The site on this Pseudomonas alpha/beta fold hydrolase posed a problem of mixed chemistry. Acidic loop residues lay close to lysine and arginine side chains, with a glutamine, exposed backbone groups and small nonpolar patches among them. A binder had to pack against this surface while satisfying the polar groups it covered. The binder here was a nanobody, and every structure and binding outcome below came from computational prediction, with nothing measured in the laboratory.

Target sequence: MDSALTALKRRFNVEAFELVGHSGGGEVALVLAGMRDDVDQVQTIAGNVDPVFWTKLHKLSPLKAPITPLAYKARLAQIPQRHIVGSNDPVVPPSVAQAYSAQLDGSCVEIVVVDATHNDGYGTLWNRFSTTPLLCKSR

Starting nanobody: QVQLQESGGGLVQAGGSLRLSCAASGSTSNIYSMGWYRQAPGKQREFVAISRRYAENYAGSVKGRFTISRDNAKNTVYLQMNSLEPEDTAVYYCNVVPGIDQYWGQGTQVTVSA

Residues are numbered sequentially along each chain, without an antibody numbering scheme. All mutations were in the nanobody, and each step was made on and compared with the current lead, initially the starting design.

## Step 1: G99K

G99K was predicted to weaken binding and was dropped. In CDR3, the backbone of G99 had hydrogen-bonded to target R75, but the variant gave no reliable pose. Lysine may have been unwelcome because it brought a positive charge near that arginine.

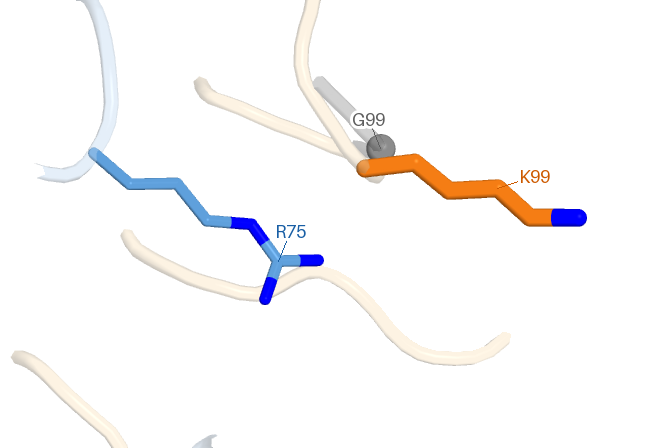
G99K beside target R75, with the old side chain in gray, the new one in orange and target residues in blue. These views use one predicted model apiece and draw its polar contacts as dashes; a bond that most other predictions lack is treated as absent in the text.

## Step 2: R53Y

R53Y ranked far worse, and its complex could not be modelled with confidence. R53, in CDR2, had lain against target D37 and formed a salt bridge with it. Tyrosine cannot supply that charge pairing, which probably explained the loss.

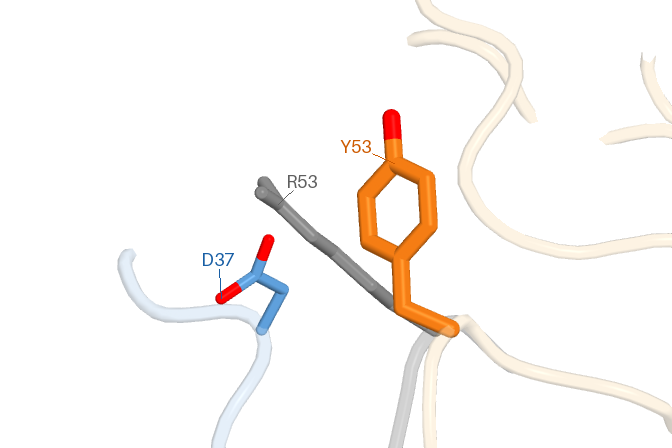
R53Y, overlaid on the earlier pose, near target D37.

## Step 3: R52Y/Y58D

The CDR2 pair R52Y/Y58D was computed to be strongly unfavorable. R52 had hydrogen-bonded to the backbone of target V39, while Y58 only grazed target C136. Losing arginine's long, flexible donor could have mattered, but with two mutations and no dependable pose, neither could be singled out.

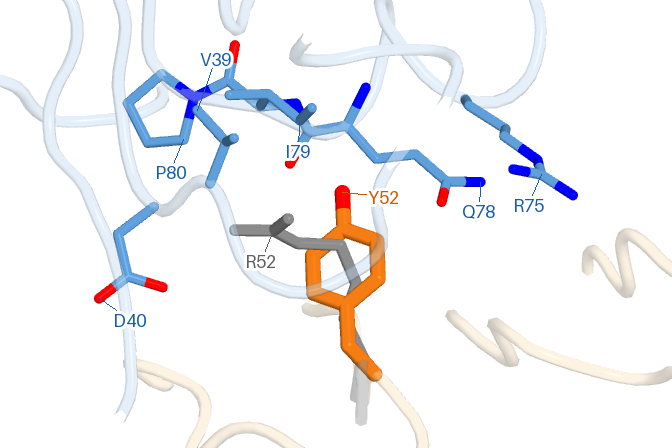
R52Y, overlaid on the earlier pose, among target V39, D40, R75, Q78, I79 and P80.

## Step 4: I100Y

I100Y performed about the same in silico, so it was not kept. I100, in CDR3, had rested on target Y72. Tyrosine retained that contact and reached target R75, while binder R52 gained a hydrogen bond to the backbone of target Q78. The added contacts brought no clear predicted benefit.

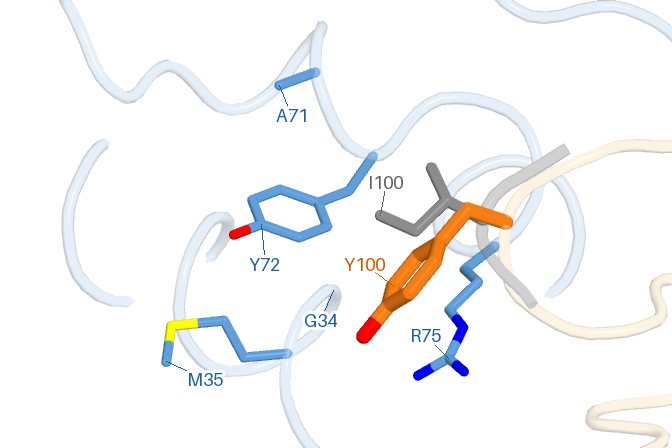
I100Y near target A71, Y72 and R75.

## Step 5: Y32R/G99P

Y32R/G99P was a much poorer predicted binder, with no trustworthy pose. The ring of Y32, in CDR1, had packed against target D37 and R75, and G99 had bonded to the same arginine. R32 might have repelled R75, or proline might have distorted the CDR3 backbone; the pair left this unresolved.

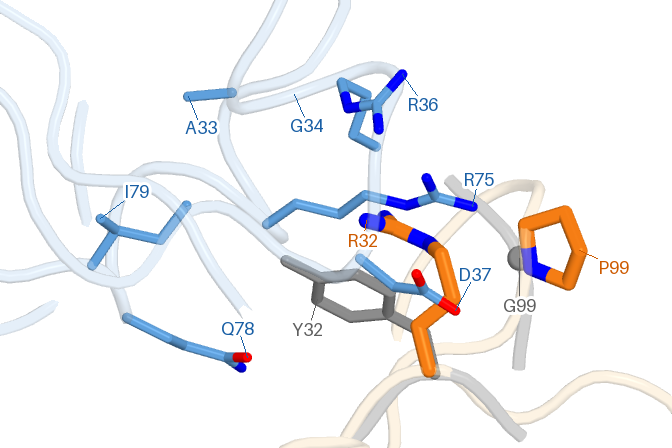
Y32R/G99P, overlaid on the earlier pose, near target D37, R75 and Q78.

## Step 6: V97A

V97A underperformed badly in silico and left the binding pose uncertain. V97, in CDR3, had packed on target A74, in a helix. Removing just two methyl groups presumably took away a close nonpolar fit that alanine was too short to make.

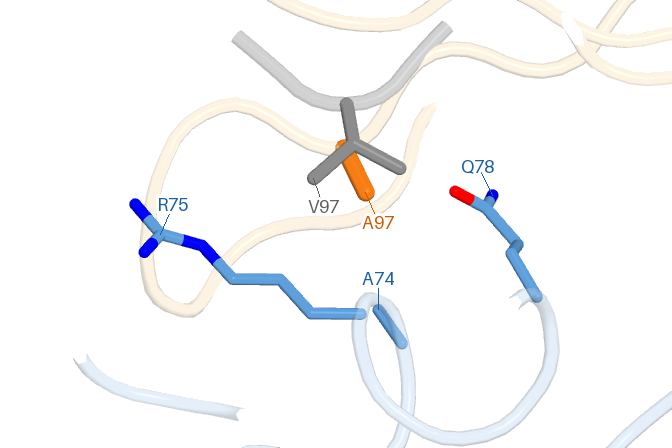
V97A, overlaid on the earlier pose, beside target A74, R75 and Q78.

## Step 7: I50M/N95A

I50M/N95A was predicted to weaken binding greatly. Both original residues had met target Q78, I50 by packing from CDR2 and N95 by a hydrogen bond from CDR3. Methionine changed the shape of one contact and alanine removed the amide behind the other. No convincing pose emerged, and the two effects could not be separated.

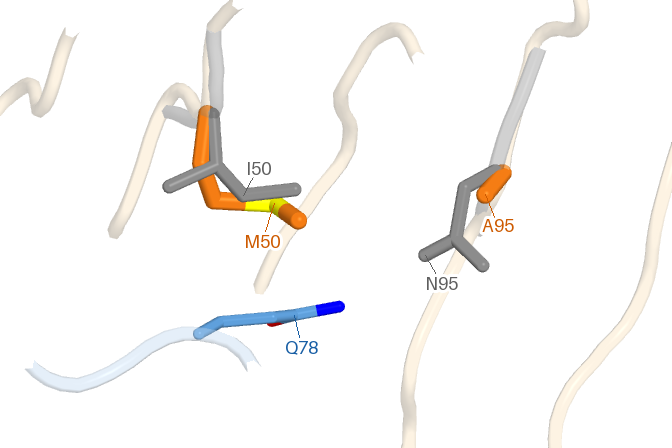
I50M/N95A, overlaid on the earlier pose, around target Q78.

## Step 8: Y32N/V97L

Y32N/V97L ranked far worse and yielded no credible complex. Asparagine removed the ring that had lain against target D37 and R75, while leucine put a longer, differently branched side chain where valine had met target A74. Either could have spoiled the fit.

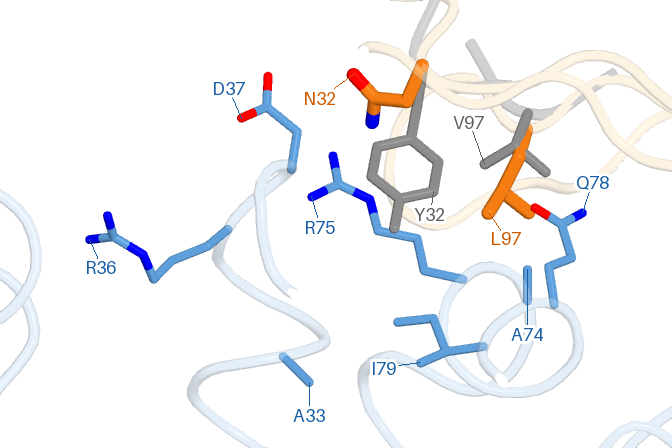
Y32N/V97L, overlaid on the earlier pose, near target D37, A74, R75 and Q78.

## Step 9: N57F/G99E

N57F/G99E left predicted binding essentially unchanged and was set aside. In CDR2, N57 had touched target P80, and phenylalanine reached D40 and K137 as well. E99 preserved the backbone hydrogen bond to target R75. Binder R52 gained contact with target I79, but framework residues E46 and S61 lost contacts with target S138. Glycine was thus dispensable at position 99, at least in this pair, consistent with charge having been the trouble with lysine.

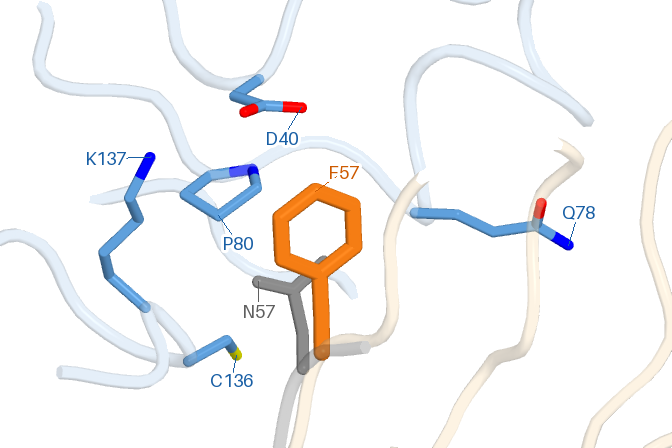
N57F near target D40, P80, C136 and K137.

## Step 10: R53K/Y54T

R53K/Y54T was computed to be favorable and became the current lead. Lysine kept arginine's packing and salt bridge with target D37, although it sat near the like charge of target K9. Y54 had packed on target D37 and D38; threonine instead touched A16 and D38 and hydrogen-bonded to D40. Binder E46 lost its contact with target S138. A small hydroxyl-bearing residue plausibly suited this acidic loop, though neither mutation was tested alone.

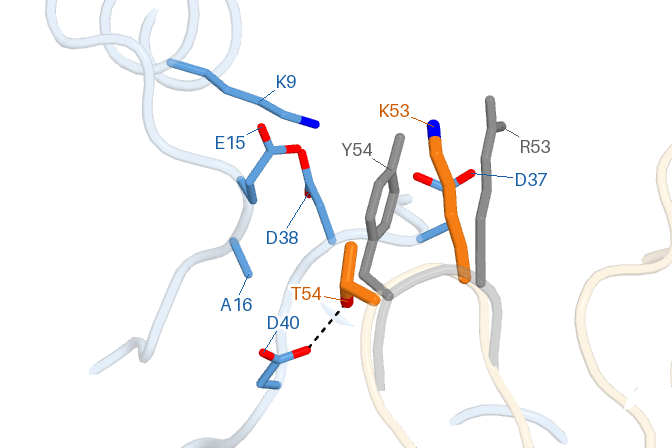
R53K/Y54T near target K9, A16, D37, D38 and D40.

## Step 11: Y58G

Y58G was predicted to weaken binding sharply, and no reliable pose was found. Y58 had only brushed target C136, so its contacts did not explain the result. Tyrosine may have supported the local nanobody structure, which could also have contributed to step 3.

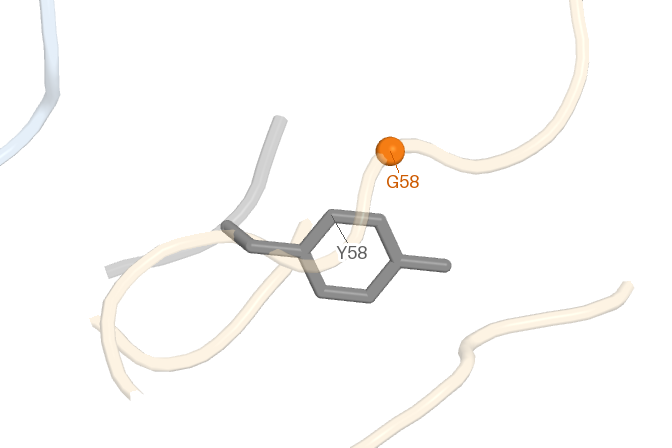
Y58G, overlaid on the earlier pose, with no target residue close enough to draw.

## Step 12: I100W

I100W was a far poorer predicted binder, with an uncertain pose. Isoleucine had packed on target Y72, and tyrosine had been tolerated in its place earlier. Tryptophan's fused rings may have exceeded the available room.

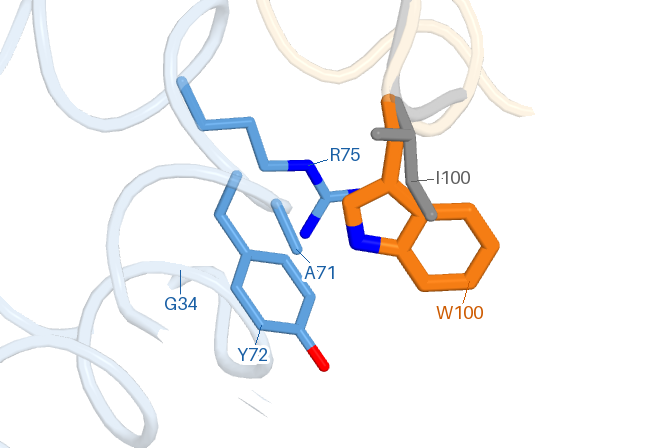
I100W near target A71, Y72 and R75.

## Step 13: Y32F

Y32F outperformed the current lead in silico and replaced it. The ring still lay against target D37 and R75 and now also reached I79. Binder Y37 gained a hydrogen bond to target Q78 as binder S33 lost one. Binder R52 exchanged its salt bridge with target D40 for hydrogen bonds to the backbone of D40 and Q78, and binder F47 lost contact with target S107. Removing the hydroxyl perhaps let the ring settle better, with its neighbors adjusting.

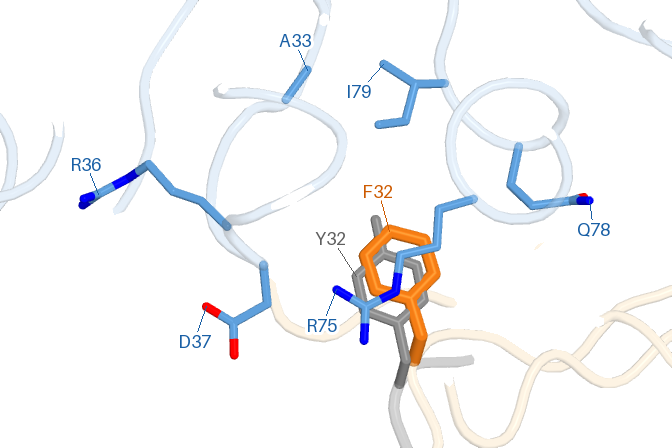
Y32F among target D37, R75, Q78 and I79.

## Step 14: I50V

I50V was predicted to strengthen binding and was carried forward. Isoleucine had packed against target Q78, whereas valine, one carbon shorter, made only glancing contact. Reduced contact did not itself explain the gain, though valine may have relieved crowding around the glutamine.

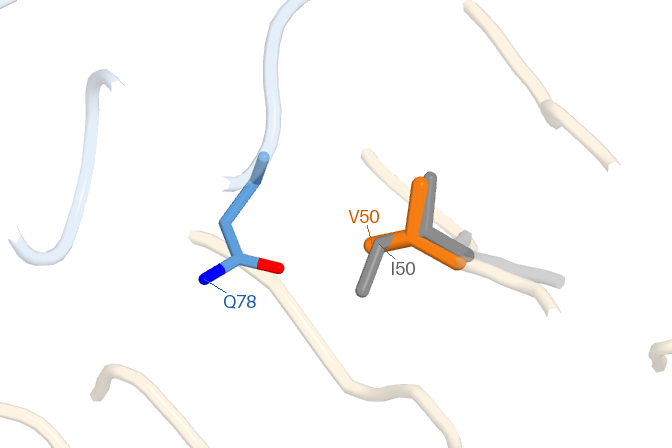
I50V beside target Q78.

## Step 15: F32Y

F32Y, restoring the hydroxyl, ranked worse and was dropped. In the current lead, F32 packed on target D37, R75 and Q78; tyrosine kept only the first two. Binder S33 switched from packing on Q78 to hydrogen-bonding with it, binder V50 packed against it, and binder E46 bonded to the backbone of target R139. However, binder F47 and R52 lost hydrogen bonds to the backbone of target G106 and D40, respectively. The preference for phenylalanine therefore held with valine at position 50 too.

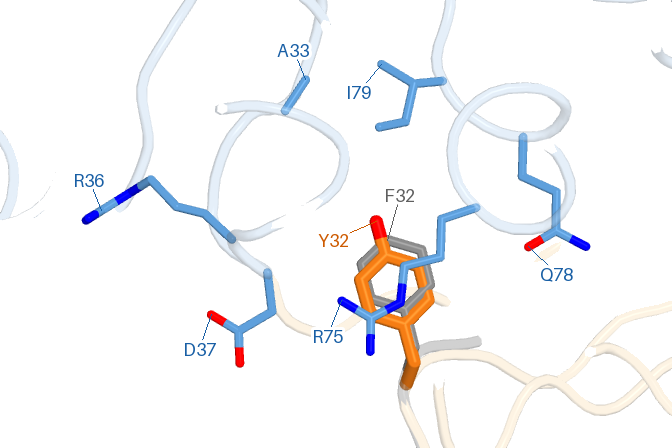
F32Y among target D37, R75, Q78 and I79.

## Step 16: F32N

F32N was computed to be strongly unfavorable and gave no dependable pose. A short polar amide probably could not replace the ring's broad contact with target D37, R75 and Q78. This suggested that N32 alone could have accounted for step 8, leaving the effect of V97L unknown.

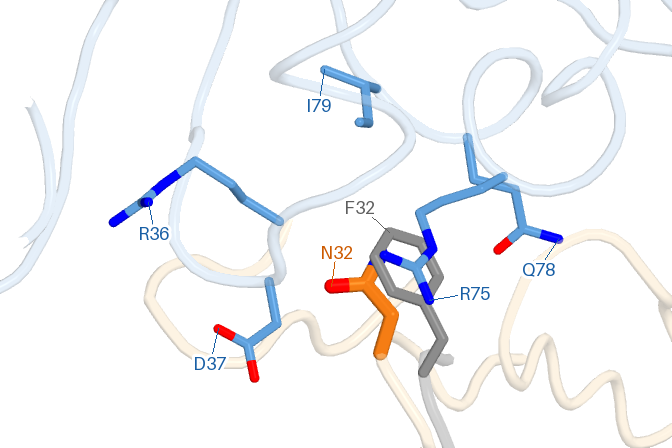
F32N, overlaid on the earlier pose, near target D37, R75 and Q78.

## The final design

The best design carried Y32F/I50V/R53K/Y54T. It was a far better predicted binder than the start, with a confidently modelled interface.

Final nanobody: QVQLQESGGGLVQAGGSLRLSCAASGSTSNIFSMGWYRQAPGKQREFVAVSRKTAENYAGSVKGRFTISRDNAKNTVYLQMNSLEPEDTAVYYCNVVPGIDQYWGQGTQVTVSA

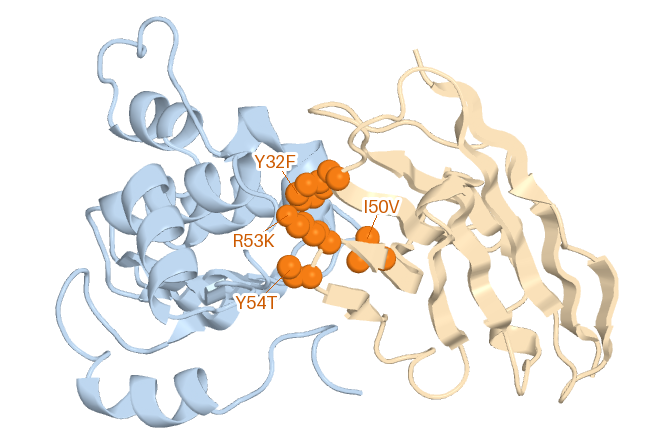
The final complex, with the target in pale blue, the binder in pale orange and side chains differing from the start as orange spheres.

## What the predictions favored

At the target's acidic loop, the predictions favored a positive charge at binder position 53 to pair with D37, with K53 and the small, polar T54 favored as a pair. Binder R52 supplied hydrogen bonds to the backbone of target V39, D40 and Q78, although its contribution was never isolated.

Against target D37, R75 and Q78, they favored an aromatic ring at position 32, preferably phenylalanine. Compact valines suited position 50, beside target Q78, and position 97, against target A74. Position 100 accepted isoleucine or tyrosine on target Y72. Toward the target's C terminus, binder F47 and Y58 made backbone hydrogen bonds with G106 and C136, respectively.

The predictions argued against losing the charge at 53, removing the ring at 32 or 58, shrinking V97, placing lysine at 99 near target R75, or enlarging 100 to tryptophan. Extra contacts alone did not reliably improve predicted binding; the gains came with smaller side chains that preserved the salt bridge and the aromatic packing.